The target was a recombinase family protein from an unclassified Oscillospiraceae bacterium, possibly a single domain of it: MDKITALYCRFAYGDVPEIIEEQKALLLQAASDNGLSNTRFYVDSGVSGLTMDRPAFNELMADMENGLIEAVIAQDASRICRRSSVSAEYIEEIFPAHGVRFLSAEAPSDKSLMDILLAARDSSKETR

The starting design was a helical minibinder of 74 residues: PSLAERFVEAVRRGDPREAAVVFREIIDEAEENGEDDEAFRRLVRDIIRSLRANGVPRTVQARAFRKVARLLAQ

Here is the predicted structure of the unmutated complex.
């Protein structure tokens, strides 16, 4: 009945507790700002941003397949994957196919916009 | 119009398929001309600035660019 808003966090090995708490607070604020109260944290610590085989992300995807998720909030698209083509697939295709909104808690920076197009160039070279 | 201008217009119109076609052409031209990474970065920076000057907010740019990335990965 009340679908979950997934607050997805991914941290690299060595990220300090203060950074972790700051990201969590940011996601809670974004949920509150959007009127989303049924929140649940999905947290991956000490994992690569370049692979998708992650315990909490796998749990999130399983819950999504079961129809339990209405939205995914992350700090930015890179929390899904540092590879822009991969994160774009989730955000623009997979999540919408399940009726799931993606919300980025931070507005994109000019650097993050550049990184999307630079990664697209690098991916394009690999698929030729 | 230049390839960069065509890309900016395609994004502004909300046409990610045309944007992807044009961005492929931009990539190919840069490789053909032997342009280094810094030159390409300057081109992308100019594109982002032009989109903002044409009233395209960063959130809309990010969505468009992710669609372009997805299309080029196919």
């Amino acid at each position: 009945m009340d679908k979950i808003t997934a607050l997805y966090c991914r941290f690299a090995y060595g990220d300090v507790p203060e950074i972790i708490e700051e990201q969590k607070a940011l996601l809670l604020q974004a949920a509150s700002d959007n009127g989303l109260s049924n929140t649940r944290f999905y947290v991956d610590s000490g994992v690569s941003g370049l692979t998708m085989d992650r315990p909490a992300f796998n749990e999130l995807m399983a819950d999504m397949e079961n129809g339990l998720i209405e939205a995914v909030i992350a700090q930015d698209a890179s929390r899904i994957c540092r590879r822009s083509s991969v994160s774009a697939e989730y955000i623009e295709e997979i999540f919408p196919a399940h009726g799931v909104r993606f919300l980025s808690a931070e507005a994109p920076s000019d650097k993050s916009l550049m990184d999307i197009l630079l990664a697209a160039r690098d991916s394009s070279k690999e698929t030729r | 119009p230049s390839l960069a201008e065509r890309f900016v217009e395609a994004v502004r119109r909300g046409d990610p398929r045309e944007a992807a076609v044009v961005f492929r052409e931009i990539i190919d031209e840069a490789e053909e001309n032997g342009e280094d990474d810094e030159a390409f970065r300057r081109l992308v920076r100019d594109i982002i600035r032009s989109l903002r000057a044409n009233g395209v907010p960063r959130t809309v740019q990010a969505r468009a660019f992710r669609k372009v990335a997805r299309l080029l990965a196919q």

The site lay mainly on two target helices. One presented Ala88 and Ile91 beside the acidic Glu92 and Glu93. The other offered nonpolar Leu113, Met114, Ile116, Leu117 and Leu118, flanked by Asp110 and Arg121, with Pro108 and Arg128 in nearby loops. Every residue discussed with a number above 74 belongs to the target, and the rest to the binder. All structures were computed, and effects on binding were estimated from those models rather than measured.

The first design combined R45M, A62E and A69L. Binder Arg45 had grazed target Met114, Ala62 had rested on Pro108, and Ala69 had scarcely reached Ser85 and Ala120. Together the substitutions were predicted to stabilize the complex, and this became the working design. Met45 packed on Asp110 and Met114, Glu62 added Leu113, and Leu69 settled among Ser84, Ala88, Ile116, Ala119 and Ala120. Fuller packing probably helped, though no single substitution could be credited.

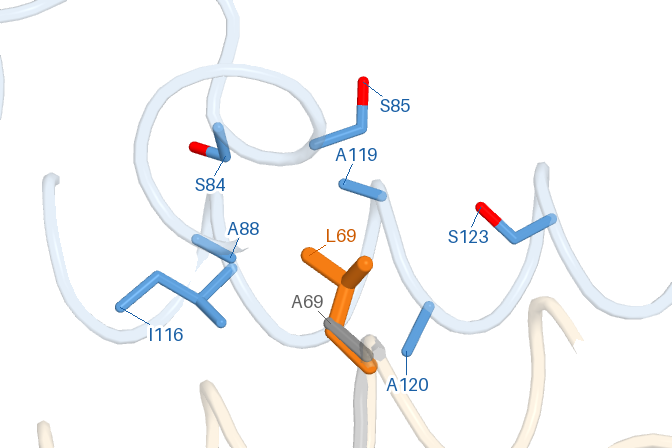
A69L near target Ala88, Ile116 and Ala120, with the old side chain gray, the new one orange and target residues blue. Dashes in these pictures mark polar contacts in a single prediction; the discussion ignores those that don't recur across predictions.

R66N replaced an arginine that lay across target Ala88, Ile91 and Ile116 and formed a salt bridge with Glu92. The change was predicted to destabilize the complex severely. Asn66 touched only Ile116, and binder Arg58 lost its hold on Pro108 and Asp110. A short, polar amide apparently could not cover the surface that arginine's long stem had covered.

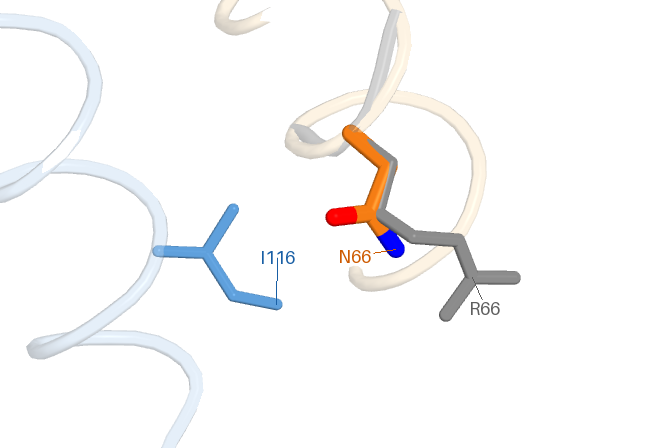
R66N and target Ile116, with the old binder laid onto the new pose.

F7L and F23R altered two phenylalanines that touched target Leu117, with Phe23 also meeting Ala120. Strong destabilization was predicted, and the binder could no longer be placed reliably. Arginine may have been ill suited to a nonpolar spot near the target's Arg121, but the two effects could not be separated.

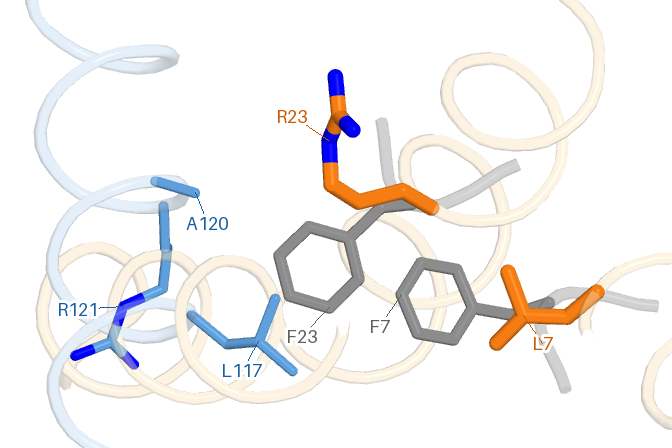
F23R and F7L, laid onto the earlier pose, near target Leu117, Ala120 and Arg121.

Binder Arg52, which formed a salt bridge with target Asp110, was changed in R52H. Predicted stability stayed about the same, so the working design kept arginine. His52 made a hydrogen bond to the same aspartate, suggesting that a polar partner sufficed there.

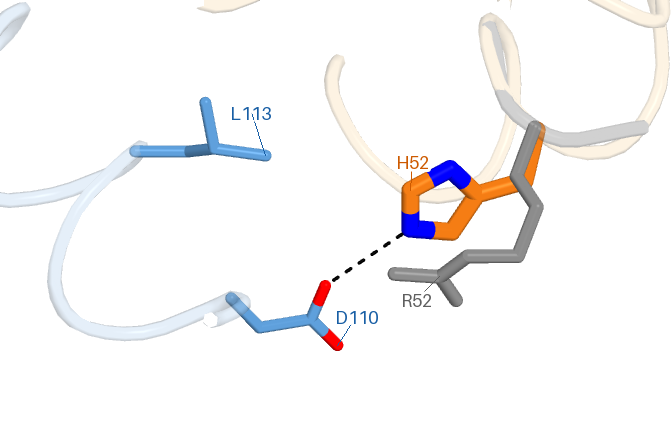
R52H beside target Asp110 and Leu113.

The next design paired Q61F with E62K. Both original residues had packed on target Leu113, and Glu62 also on Pro108. The pair was predicted to destabilize the complex greatly, leaving no dependable model of the interface. A bulky ring or the reversed charge could have been responsible, but there were no contacts from which to judge.

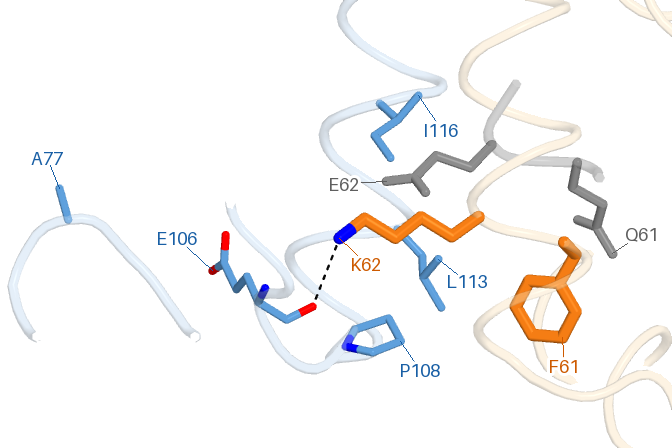
E62K and Q61F near target Glu106, Pro108 and Leu113.

L69W enlarged the leucine lodged between the target helices, against Ser84, Ala88, Ile116, Ala119 and Ala120. This was predicted to destabilize the complex. Trp69 gained a hydrogen bond to Ser123 but lost Ser84 and Ile116, while binder Arg66 and Arg70 both left Ala88. The indole was probably too large to sit as leucine had.

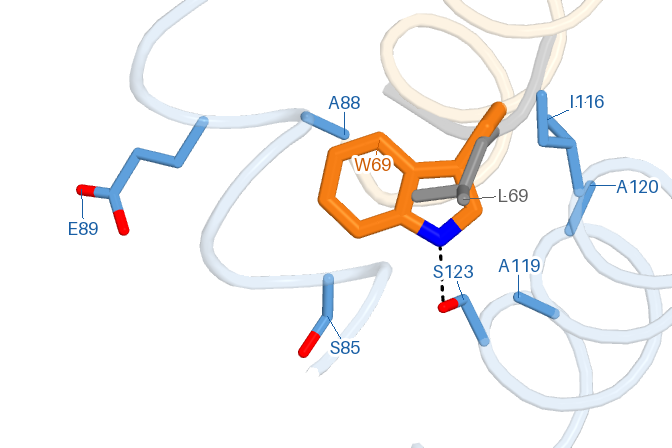
L69W among target Ala88, Ile116, Ala120 and Ser123.

F7E and R58A came together. Phe7 had touched target Leu117, while Arg58 had packed on Pro108 and Leu113 and paired with Asp110. The resulting complex was predicted to be more stable, and both substitutions entered the working design. Glu7 made no lasting target contact, and Ala58 retained only Pro108. These losses did not explain the gain, but they implied that neither original side chain was essential.

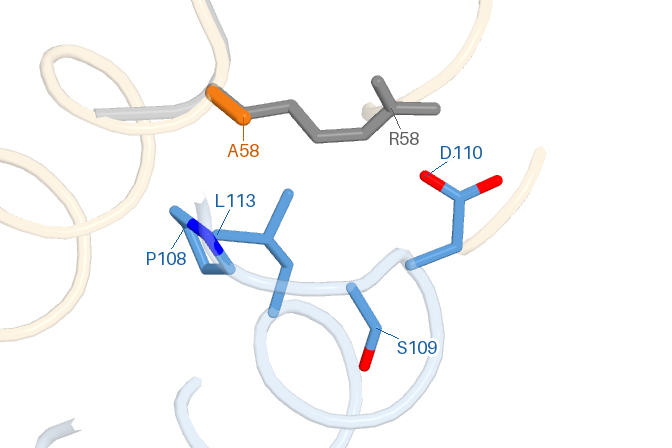
R58A near target Pro108, Asp110 and Leu113.

I27E and L69Q changed an isoleucine resting on target Arg121 and the leucine between the target helices. A large loss of stability was predicted, with no trustworthy binding pose. Although glutamate might in principle pair with Arg121, both substitutions put polar groups where hydrocarbon had packed, and either could have been costly.

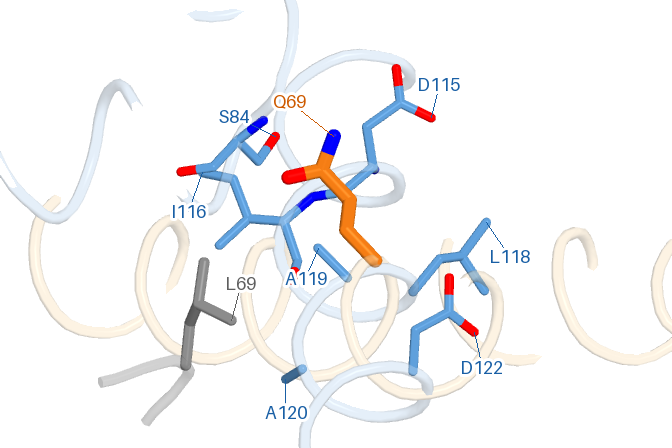
L69Q, laid onto the earlier pose, near target Ser84, Ile116, Ala119 and Ala120.

Another design carried E62D and L72I. Glu62 had contacted target Pro108 and Leu113, while Leu72 had packed on Ala120 and Ser124 and made a backbone hydrogen bond to Thr127. These conservative substitutions were predicted to destabilize the complex sharply. Asp62 no longer reached Leu113, Ile72 lacked the hydrogen bond, and binder Arg66 lost its salt bridge to Glu92. The shorter acid, or isoleucine's branching close to the backbone, may have shifted the binder's fourth helix.

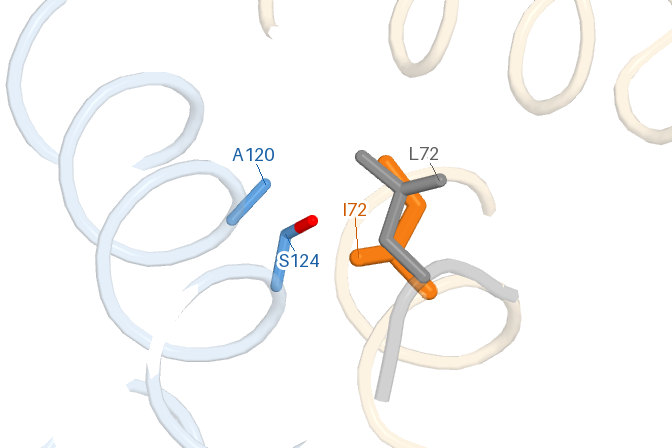
L72I against target Ala120 and Ser124.

K67T replaced a lysine that only brushed target Glu92. The predicted destabilization was large. Thr67 had no persistent target contact, binder Arg70 left Ala88 and Glu89, and the distant salt bridge from Glu31 to Arg128 disappeared. Lysine's slight contact hardly accounted for this; the loss of positive charge near the acidic patch, or threonine's poorer fit in a helix, may have contributed.

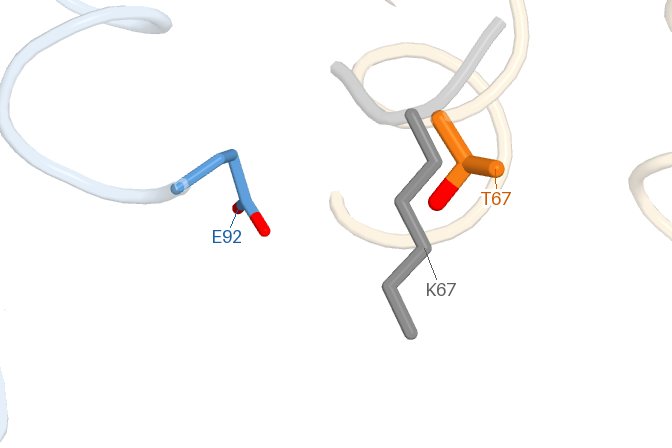
K67T near target Glu92.

V44I added a methylene group to a valine that packed on target Met114 and Leu117. The complex was predicted to be about as stable as before, and valine was retained. Ile44 also reached Leu118, so the surface seemed to have room for the extra carbon without rewarding it.

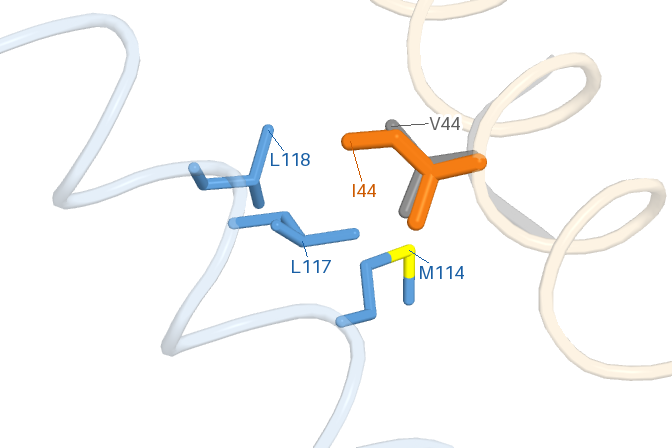
V44I against target Met114, Leu117 and Leu118.

R66F returned to the arginine that spanned target Ala88, Ile91 and Ile116 and paired with Glu92. This substitution was predicted to stabilize the complex greatly and was adopted into the working design. Phe66 kept those packing partners and added Ala77, while binder Arg63 now met Ile91 and formed a salt bridge with Glu92. Taken with the asparagine result, this suggested that position 66 needed broad nonpolar coverage, and that a neighbor could supply the charge.

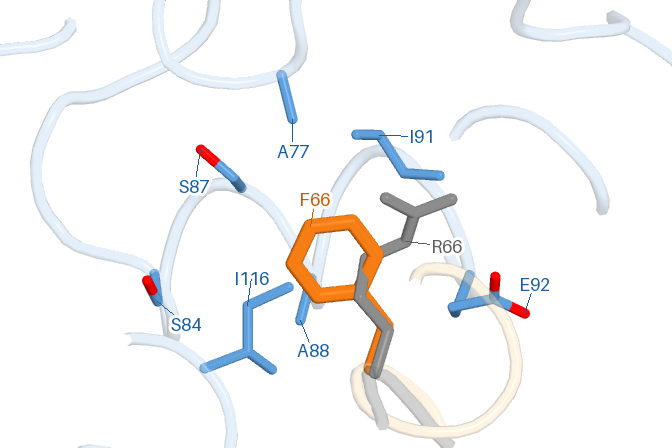
R66F among target Ala77, Ala88, Ile91, Glu92 and Ile116.

In F23I, the phenylalanine against target Leu117 and Ala120 became isoleucine. Little change in stability was predicted, and Phe23 stayed. Ile23 kept Leu117 but not Ala120, so an aromatic ring appeared unnecessary if the side chain remained nonpolar.

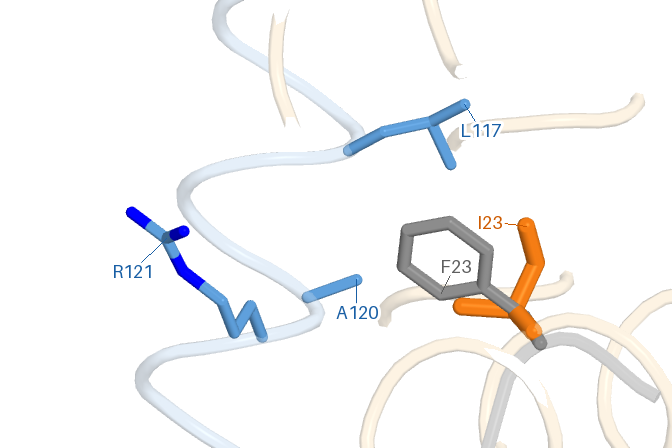
F23I near target Leu117, Ala120 and Arg121.

K67R and L69K were then combined. Lys67 by now formed a salt bridge with target Glu92, and Leu69 still lay between the target helices. The design was predicted to destabilize the complex substantially. Arg67 made no stable contact, Lys69 held only Ala119 and Ala120, and binder Arg63 no longer packed on Ile91 or Glu92. Placing a charge in leucine's largely nonpolar niche was a plausible cause, though the substitution at 67 may have shared the cost.

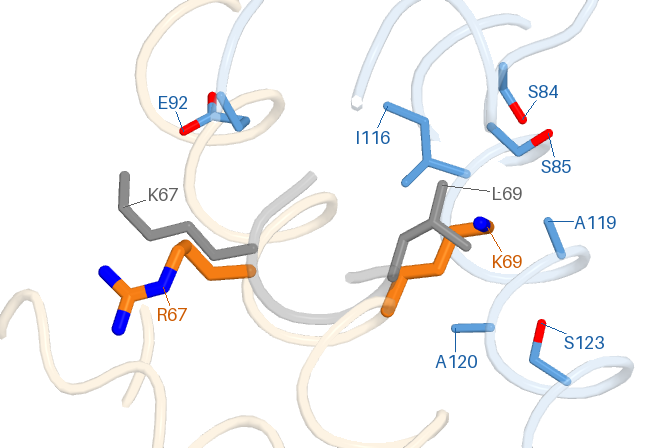
L69K and K67R near target Glu92, Ile116, Ala119 and Ala120.

I27V shortened the isoleucine that packed on target Arg121. Predicted stability was essentially unchanged, leaving the working design as it was. Val27 touched Arg121, Ser124 and Lys125, and binder Arg24 gained hydrogen bonds to Thr127 and the backbone of Ser124. The added contacts may have been too exposed to contribute much.

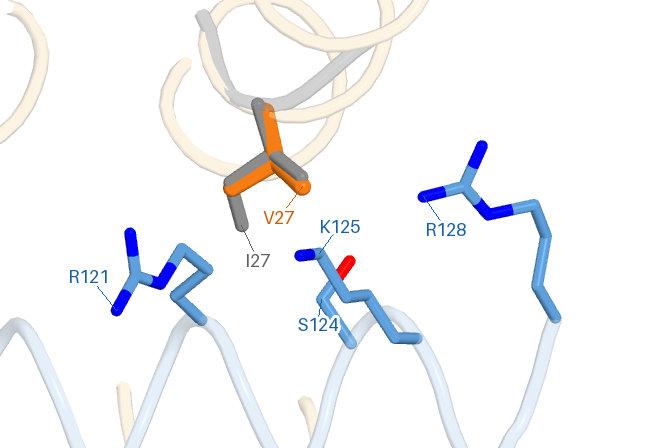
I27V beside target Arg121, Ser124 and Lys125.

T59H, F66L and L69A were tested together. Thr59 had made marginal contact with target Pro108, whereas Phe66 and Leu69 had packed widely, both reaching Ala88 and Ile116. The combination was predicted to destabilize the complex. His59 packed on Ala107 and Pro108, and binder Glu62 gained hydrogen bonds to Ser104 and the backbone of Ala77. However, Leu66 lost Glu92 and Ile116, and Ala69 kept only Ser84. The lost packing probably outweighed the new contacts.

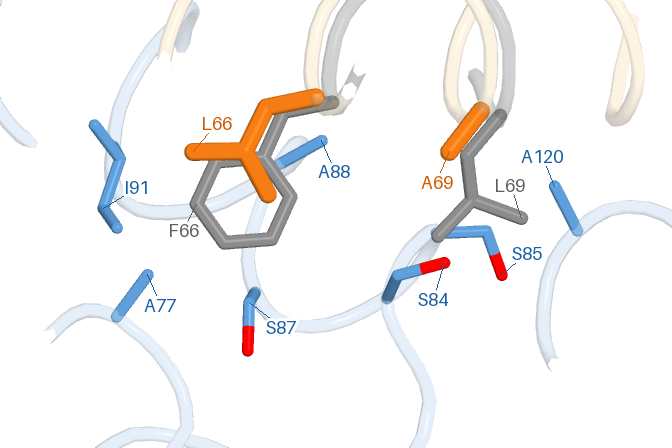
F66L and L69A near target Ala77, Ser84, Ala88, Ile91 and Ala120.

The best design overall carried F7E, R45M, R58A, A62E, R66F and A69L. Its interface was modelled with confidence, and its complex was predicted to be far more stable than the starting one: PSLAEREVEAVRRGDPREAAVVFREIIDEAEENGEDDEAFRRLVMDIIRSLRANGVPATVQERAFFKVLRLLAQ

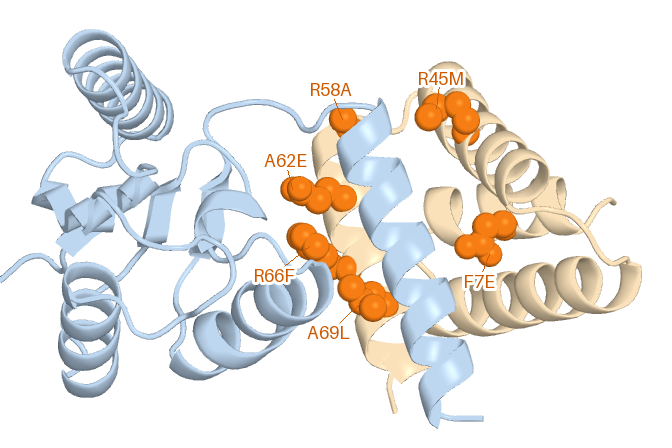
The whole final complex, with the target pale blue, the binder pale orange and side chains that differ from the start as orange spheres.

For this target, the predictions favored a nonpolar center built on the binder's fourth helix. They preferred a broad aromatic ring at 66, over target Ala77, Ala88, Ile91 and Ile116, and leucine at 69, between Ala88 and Ala120. Binder Phe23, Phe40, Val44, Ile48 and Phe65 covered the target's hydrophobic stretch from Leu113 to Leu118, with some latitude among nonpolar side chains at 23 and 44. Complementary charges lined the rim: binder Arg63, Lys67 and Arg70 faced Glu92 and Glu93, Asp37 faced Arg121, and Asp28 and Glu31 faced Arg128. Either arginine or histidine at 52 served Asp110.

The predictions argued against asparagine at 66, threonine at 67 and tryptophan at 69. Less conclusively, because other substitutions accompanied them, they also disfavored small, polar or charged residues at 69, charges at 23 or 27, and departures from Gln61, Glu62 and Leu72. Extra contacts at the edge brought little predicted benefit, whereas close nonpolar packing between the two target helices appeared to matter most.